Antibody substitutions against a Chromobacterium phage tail assembly protein

The target is a phage tail assembly protein from Chromobacterium: MAVKEYQLSAPIEAHGETLTVLSLSQPTNRQVQEIGMLPYRVSDDGTPQPLPQWCARYIAKSASIPPSSVDQIALHDFNELCWAMVGFFMKPESKP

The starting antibody Fv, with heavy and light chains each numbered sequentially: VH: EVQLVQSGAEVKKPGESLKISCKGSGYNFTSSYIGWVRQMPGEGLEWLGIIYPRNSDTKYSPSFQGQVTISVDKSINTAYLHWSSLKASDTAMYFCARTGSDALPGGIVPGYFDPWGQGTLVTVSS VL: EIQMTQSPSTLSASVGDRVTITCRASQSPFFFLAWYQQKPGKAPKLLIYKADELESGVPSRFSASGSGTEFTLTISGLQPDDFATYYCQQNFFWTYAFGQGTKVEIK

The two are predicted to dock like this:
């Protein structure tokens, strides 16, 4: 399972510990089904746009932290993390 | 195998028109954008614009808007870069490359340039 | 539009060295960042996509990292085949600006 580390710009509290780094796991199909919504929508020009409410649920599952800990994430980190969640659904065009 | 094959080198005089081509094969031509990139002699890479062959939606780099025309003939899987009146400063290597695709469910993923065509050298001299 | 500034412009290194090339963005391109290698007389070749993912067939001595506005490409154990110019590129929705390039010269 792919795991990416994200360095937070400010620490958060999760599970009684102070975290400065999040370990982000790729969402499983079961987790996607449990949330019930993709973390993005497609705009009129065909581009994905993150859905912050749903991205927050993906961040919590991906980093194994409670939703209240996601609320503590600095806004610019949260913005970066939202795109990271959408990124798990993207695969670049394969070459031959 | 995915390939982009460009038309051959061109030697032109200022004021002449020119259209160079980029033919795609080995993939669904209409499912990805084609981009054009310029490299002036001894210099770095500069993107010119991209086009989506399915509907000819075209976006140009602000630095090059109005200077060239990008078009496509999807019936022959070919993209074009066109000058109505060449200048000596248009002397450069021109690459096409595939970018952007509809790989994200229901949407288009902004792509990286892969693969690239072999390049077309355009020389404009009096 | 997101502008990319690359450093250094040129570097000289020996076979076996670890070299690092830095690219800074005027605002975050998030993961929409790629690295390319170009050898003289050839088309560029994709090395890294999505900021840190290695393209298929690229040697594992290449790696990349970064987030926000600062990104790096690292070559661990430089080989003679790595003499080339390297470019970063942001590809944040409908813009595709490149860095100025870094020429790697092997002593």
């Amino acid at each position: 399972m792919a795991v990416k580390e994200y360095q937070l710009s400010a620490p958060i509290e999760a599970h009684g510990e102070t975290l400065t780094v999040l370990s982000l796991s790729q969402p499983t199909n079961r987790q996607v089904q449990e949330i019930g919504m993709l973390p993005y929508r497609v705009s009129d020009d065909g581009t994905p746009q993150p859905l912050p409410q749903w991205c927050a649920r993906y961040i919590a599952k991906s980093a194994s932290i409670p939703p209240s800990s996601v609320d503590q994430i600095a806004l610019h980190d949260f913005n970066e993390l939202c795109w990271a969640m959408v990124g798990f659904f993207m695969k670049p065009e394969s070459k031959p | 195998e995915v390939q982009l094959v460009q038309s051959g080198a061109e030697v032109k005089k200022p004021g002449e028109s020119l259209k160079i081509s980029c033919k795609g094969s080995g993939y669904n031509f209409t499912s990805s954008y084609i981009g054009w990139v310029r490299q002036m002699p001894g210099e770095g890479l500069e993107w010119l614009g991209i086009i989506y062959p399915r509907n000819s939606d075209t976006k140009y780099s602000p630095s090059f808007q109005g200077q060239v025309t990008i078009s496509v003939d999807k019936s022959i899987n070919t993209a074009y870069l066109h000058w109505s009146s060449l200048k000596a400063s248009d002397t450069a290597m021109y690459f096409c490359a595939r970018t952007g695709s509809d790989a994200l469910p229901g949407g288009i993923v902004p792509g990286y340039f892969d693969p690239w065509g072999q390049g077309t050298l355009v020389t404009v001299s009096s | 539009e997101i502008q990319m500034t690359q450093s250094p412009s040129t570097l000289s290194a020996s076979v076996g060295d670890r070299v690092t090339i830095t690219c800074r963005a005027s605002q975050s391109p998030f993961f929409f960042l790629a690295w390319y290698q170009q050898k003289p007389g050839k088309a560029p070749k994709l090395l890294i996509y999505k900021a840190d993912e290695l393209e298929s067939g690229v040697p594992s001595r290449f790696s990349a990292s970064g987030s926000g506005t600062e990104f790096t490409l690292t070559i661990s154990g430089l080989q003679p085949d790595d003499f080339a110019t390297y470019y970063c590129q942001q590809n944040f929705f409908w813009t595709y600006a490149f860095g100025q390039g870094t020429k790697v010269e092997i002593k």

All structures and binding effects described here come from computational prediction, not from measurement.

Round 1. What does heavy N28S/P105E do to affinity for the target? Prediction: Lowers it sharply, so the starting design remains the current lead. Heavy Asn28 has no stable contact, while the backbone of heavy Pro105 in CDR-H3 hydrogen-bonds to target Tyr40. The variant cannot be placed reliably on the target. Losing proline's rigidity may unsettle the loop, but that is an inference.

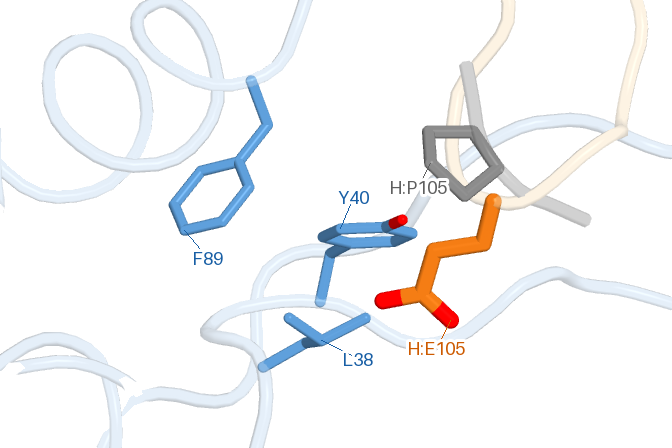
Heavy P105E, overlaid on the earlier pose near target Leu38, Tyr40 and Phe89, with the old side chain gray, the new one orange and the target blue. Here and below, any dashes link polar atoms that lie close in one sampled model; the text follows the consensus of the predictions, so the two can differ.

Round 2. Put plainly, does heavy D102Y/light F30H help or harm binding? Prediction: Helps, and the variant becomes the current lead. Heavy Asp102 has no steady partner, whereas tyrosine rests against target Met90. In CDR-L1, light Phe30 lies against Asn79, Glu80 and Trp83 of a target helix. Histidine gives up Asn79 but stays against Trp83 and hydrogen-bonds to both it and Glu80. A polar ring seems suited to this partly polar patch, though either substitution could account for the gain.

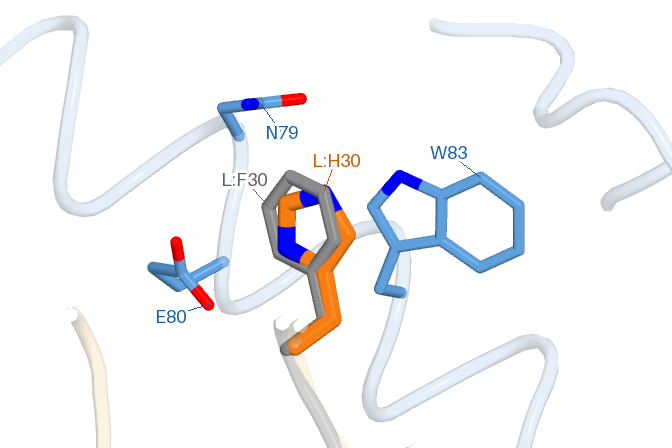
Light F30H beside target Asn79, Glu80 and Trp83.

Round 3. Does the light Y49E/W94Y variant lose affinity? Prediction: Yes, affinity is lost, and the current lead stays. Light Tyr49, a framework residue, covers target Pro92, a contact glutamate fails to keep. In CDR-L3, light Trp94 leans on target Thr47, while the smaller tyrosine only grazes Asp45 and Thr47. Both changes remove aromatic surface, a plausible cause.

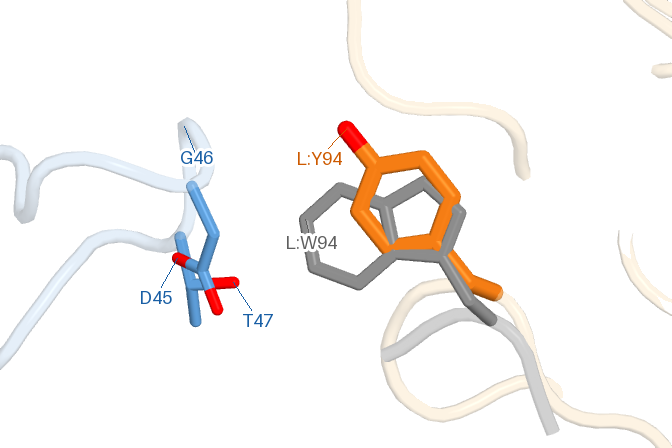
Light W94Y beside target Asp45, Gly46 and Thr47.

Round 4. Does heavy Y102H/light F31L disrupt association with the target? Prediction: Yes, association weakens, so neither is kept. Heavy His102 still meets target Met90, as tyrosine does. Light Phe31 spans target Trp83, Gly87 and Met90, but leucine reaches only Met90. A broad ring probably covers this helix face better, and new contacts elsewhere do not compensate.

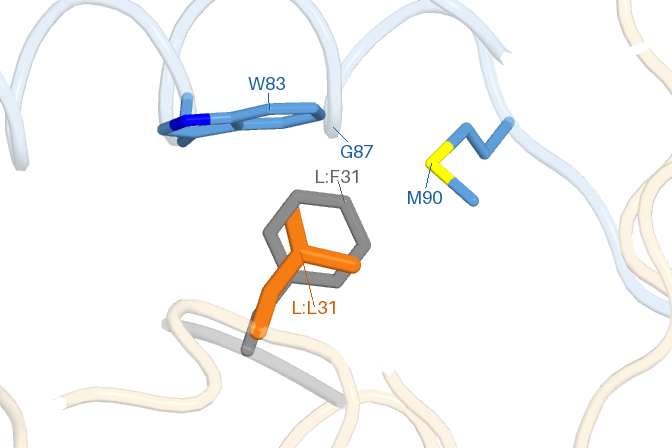
Light F31L beside target Trp83, Gly87 and Met90.

Round 5. What does heavy Y27N/G106I do to affinity? Prediction: Lowers it, leaving the current lead in place. Neither residue at heavy 27 holds a target contact. Heavy Ile106 presses against target Val42, which glycine only brushes, but neighboring heavy Pro105 loses its hydrogen bond to target Tyr40. The loop may need glycine's backbone freedom more than an added hydrophobic contact.

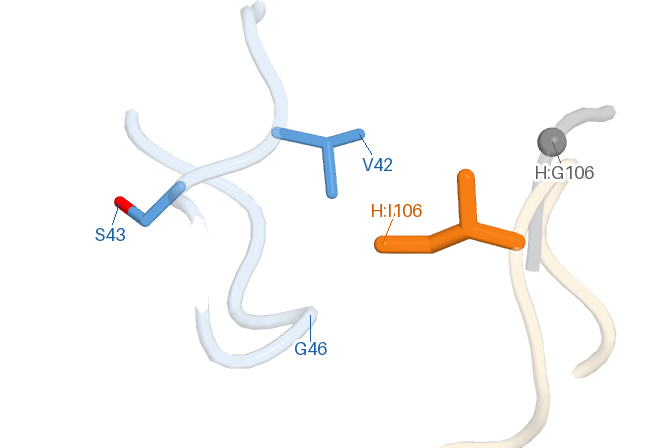
Heavy G106I near target Val42, Ser43 and Gly46, with the old binder overlaid on the new pose.

Round 6. Does heavy G100V/light L33V help or harm binding? Prediction: Helps greatly, and this becomes the current lead. Heavy Gly100 has no steady contact, but valine settles against target Pro92, as heavy Tyr112 now does too. Heavy Ile108 gains a backbone hydrogen bond to target Gly46, and heavy Val109 shifts from target Pro48 to Thr47. A compact hydrophobe plausibly fills space beside the proline. Light 33 has no stable contact before or after, yet could contribute indirectly.

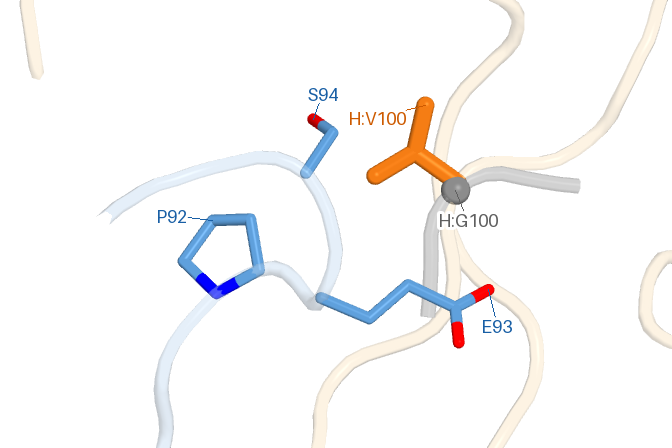
Heavy G100V beside target Pro92, Glu93 and Ser94.

Round 7. Does the light H30I/K50L variant lose affinity? Prediction: Yes, heavily, and it is set aside. Light His30 hydrogen-bonds to target Glu80 and Trp83, and light Lys50 in CDR-L2 to the backbone of target Gly87 and Met90. Isoleucine and leucine side chains cannot supply these bonds, which may explain why no dependable pose emerges.

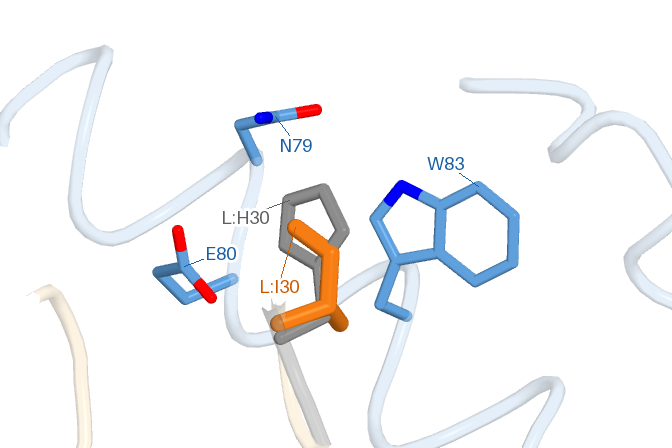
Light H30I, overlaid on the earlier pose near target Asn79, Glu80 and Trp83.

Round 8. Does heavy Y112R/light Y49A disrupt association? Prediction: Yes, severely, so the current lead stands. Both tyrosines lie against target Pro92, and light Tyr49 also meets Lys95. Arginine scarcely reaches the proline, alanine holds neither contact, and heavy Val100 loses the proline too. Aromatic faces pair well with proline rings, so removing both likely dismantles this cluster.

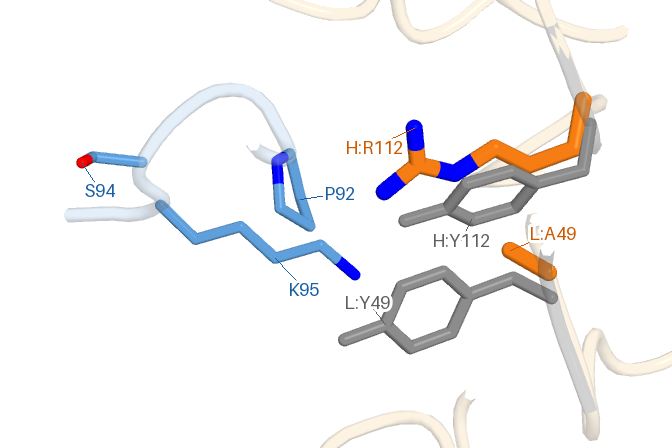
Heavy Y112R and light Y49A around target Pro92, Ser94 and Lys95.

Round 9. What does heavy A103S/light F92K do to affinity? Prediction: Raises it, making a new current lead. Heavy Ser103 keeps alanine's backbone hydrogen bond to target Lys91 and adds contact with Glu93; a small polar group may suit these charged neighbors. Light 92 has no steady contact as phenylalanine or lysine, so the contacts do not reveal its share.

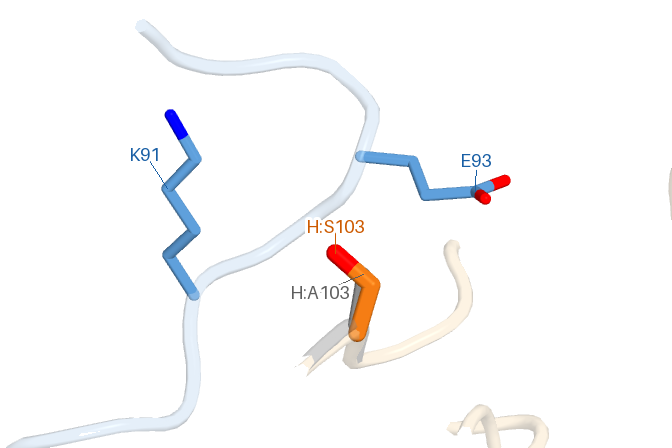
Heavy A103S beside target Lys91 and Glu93.

Round 10. Does heavy V100Y/light S28V help or harm binding? Prediction: Harms it badly, and both are dropped. Heavy Tyr100 extends beyond target Pro92 to Glu93 and Lys95, and hydrogen-bonds to the Glu93 backbone. However, CDR-H3 loses its backbone bonds to target Tyr40 and Gly46, suggesting that the larger ring displaces the loop. Light Val28 also forfeits serine's hydrogen bond to target Glu80.

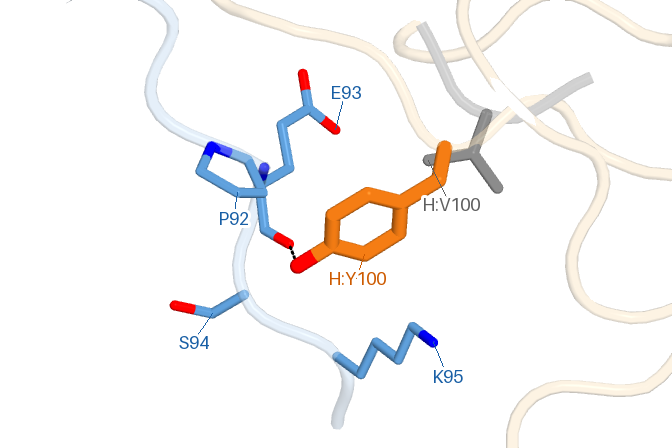
Heavy V100Y beside target Pro92, Glu93, Ser94 and Lys95.

Round 11. Does the light S28F/F93I variant lose affinity? Prediction: Yes, a great deal, and the current lead is unchanged. Light Phe28 trades the hydrogen bond to target Glu80 for packing against Tyr6 and Glu80. Light Phe93 bridges target Thr47, Pro48 and Trp83, whereas isoleucine retains only Trp83. The ring's reach probably helps join the target's strand and helix patches.

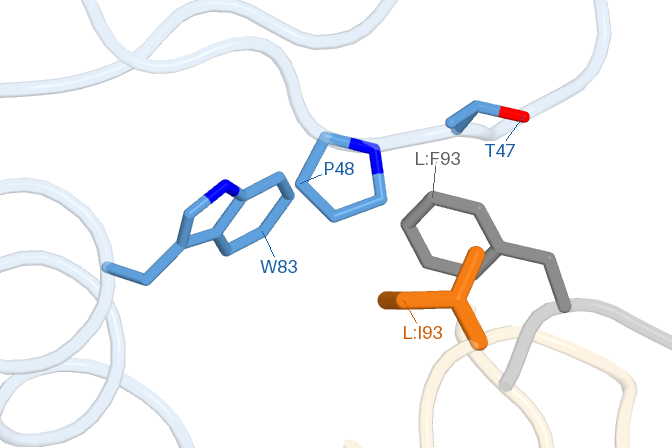
Light F93I beside target Thr47, Pro48 and Trp83.

Round 12. Does heavy P105F/light Y49T disrupt association? Prediction: Yes, association suffers, so neither carries forward. Heavy Phe105 keeps the backbone bond to target Tyr40 but packs against Leu38 instead of that tyrosine. Light Thr49 loses tyrosine's contacts with target Pro92 and Lys95, and heavy Tyr112 also leaves Pro92. The two tyrosines may support each other.

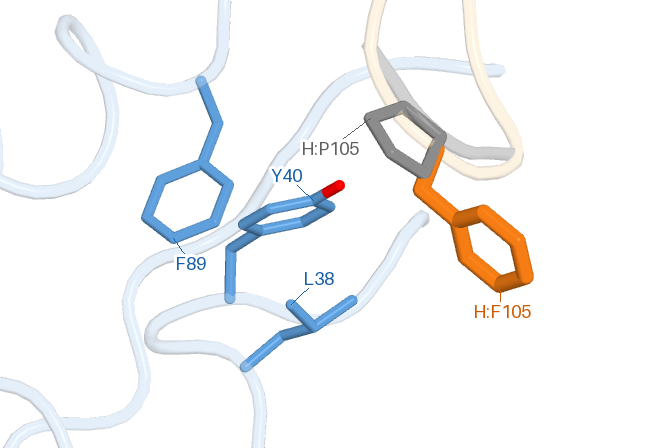
Heavy P105F beside target Leu38, Tyr40 and Phe89.

Round 13. What does heavy S101I/Y112W do to affinity? Prediction: Lowers it, and the current lead holds. Heavy Ile101 preserves serine's backbone bond and packing with target Glu93, and heavy Trp112 still meets target Pro92. The losses lie elsewhere: heavy Leu104 leaves target Phe89, and heavy Ile108 leaves Gly46 and Glu93. Added bulk may shift the loop.

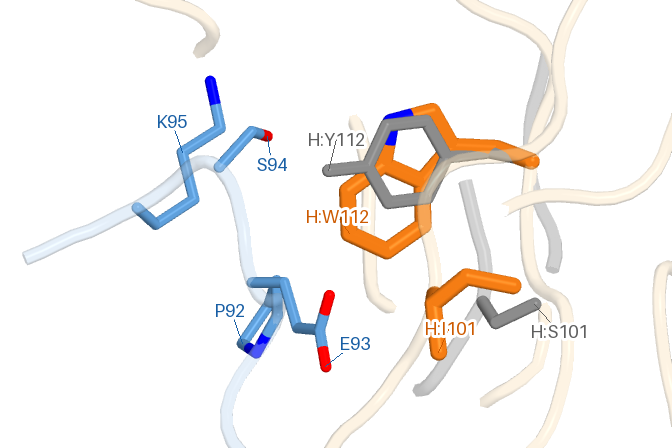
Heavy S101I and Y112W around target Pro92, Glu93, Ser94 and Lys95.

Round 14. Does heavy L104S/Y112W help or harm binding? Prediction: Harms it, so the pair is discarded. Heavy Leu104 nestles among target Tyr40, Pro48, Phe89 and Met90, while serine reaches only Tyr40 and Met90, probably underfilling this hydrophobic pocket. Heavy Trp112 keeps target Pro92, but heavy Ile108 again loses its bond to target Gly46, so tryptophan may share the blame.

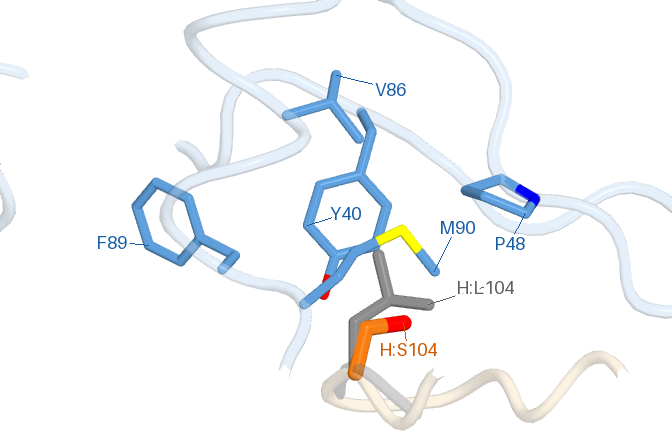
Heavy L104S among target Tyr40, Pro48, Val86, Phe89 and Met90.

Round 15. Does the heavy Y112D/light E55D variant lose affinity? Prediction: Yes, affinity falls, and the current lead remains. Light Asp55 maintains glutamate's salt bridge to target Lys95. Heavy Asp112 gives up tyrosine's contact with target Pro92 and only skims Lys95. Complementary charge appears a poor replacement for a ring here.

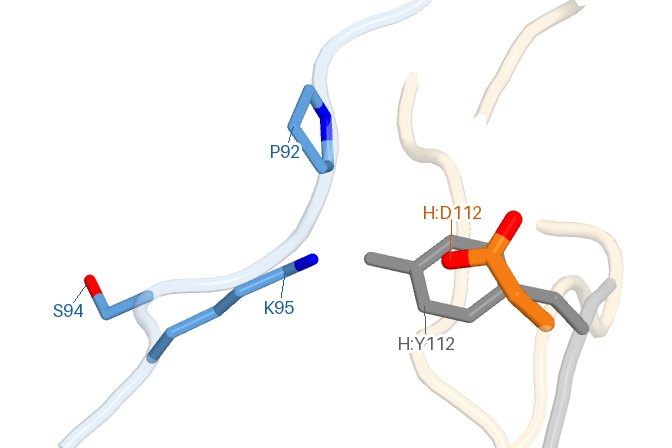
Heavy Y112D near target Pro92, Ser94 and Lys95.

Round 16. Does heavy Y112R/light Y49Q disrupt association? Prediction: Yes, strongly, and neither is adopted. Light Gln49 retains target Pro92 but loses Lys95, while heavy Arg112 makes only glancing contact with Pro92 and Glu93. Heavy Val100 again loses the proline. A new salt bridge from heavy Asp114 to target Lys95 apparently cannot replace the two rings.

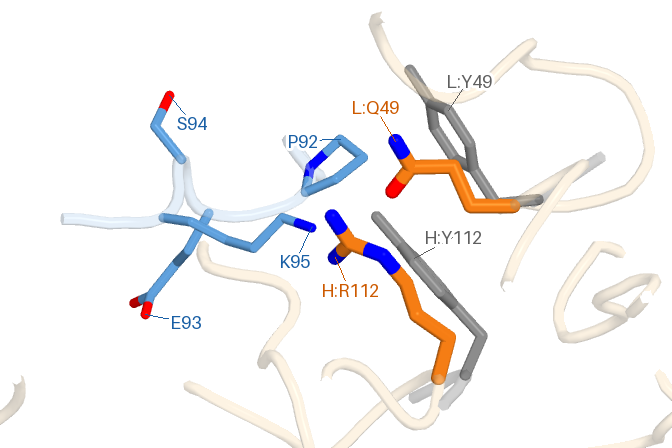
Light Y49Q and heavy Y112R around target Pro92, Glu93, Ser94 and Lys95.

Round 17. What does heavy Y102V/light S28D do to affinity? Prediction: Lowers it steeply, so the current lead stays. Heavy Tyr102 covers target Met90 and Pro92, and light Ser28 hydrogen-bonds to target Glu80. The variant's placement is too uncertain to read contacts from. Valine may be too short, and aspartate may repel Glu80.

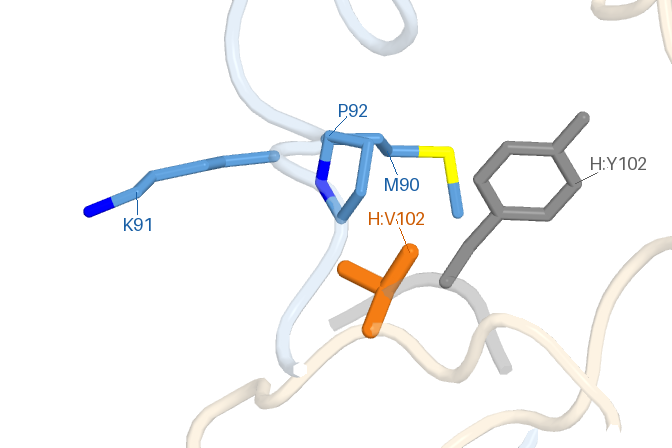
Heavy Y102V near target Met90, Lys91 and Pro92.

The best design overall comes from round 9, carries heavy G100V/D102Y/A103S and light F30H/L33V/F92K, and is predicted to bind far better than the start: VH: EVQLVQSGAEVKKPGESLKISCKGSGYNFTSSYIGWVRQMPGEGLEWLGIIYPRNSDTKYSPSFQGQVTISVDKSINTAYLHWSSLKASDTAMYFCARTVSYSLPGGIVPGYFDPWGQGTLVTVSS VL: EIQMTQSPSTLSASVGDRVTITCRASQSPHFFVAWYQQKPGKAPKLLIYKADELESGVPSRFSASGSGTEFTLTISGLQPDDFATYYCQQNKFWTYAFGQGTKVEIK

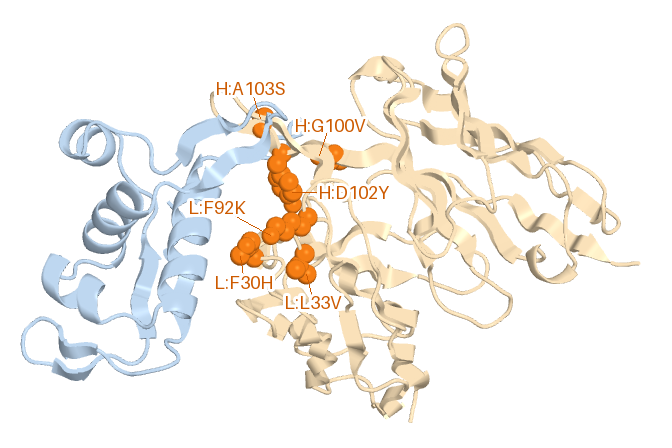
The final complex, with the target pale blue, the binder pale orange and side chains that differ from the start as orange spheres.

What does this target want from a binder? Since substitutions come in pairs, preferences at single positions are inferences. Around target Met90 and Pro92, the predictions favor tyrosines at heavy 102, heavy 112 and light 49, with a compact valine at heavy 100. They favor small residues at heavy 101 and 103, whose backbones pair with target Glu93 and Lys91, leucine in the hydrophobic pocket at heavy 104, and proline and glycine at heavy 105 and 106.

Across the target's helix and neighboring strand, they favor aromatic rings at light 31, 93 and 94, alongside the untested light Phe32, and hydrogen-bond donors at light Ser28, His30 and Lys50. Acidic light 52, 53 and 55 complement target Lys4 and Lys95. The predictions argue against stripping rings from around target Pro92 or Trp83, replacing those donors with hydrophobic or acidic groups, and adding bulk that gains a local contact while costing CDR-H3 its backbone bonds to target Tyr40 or Gly46.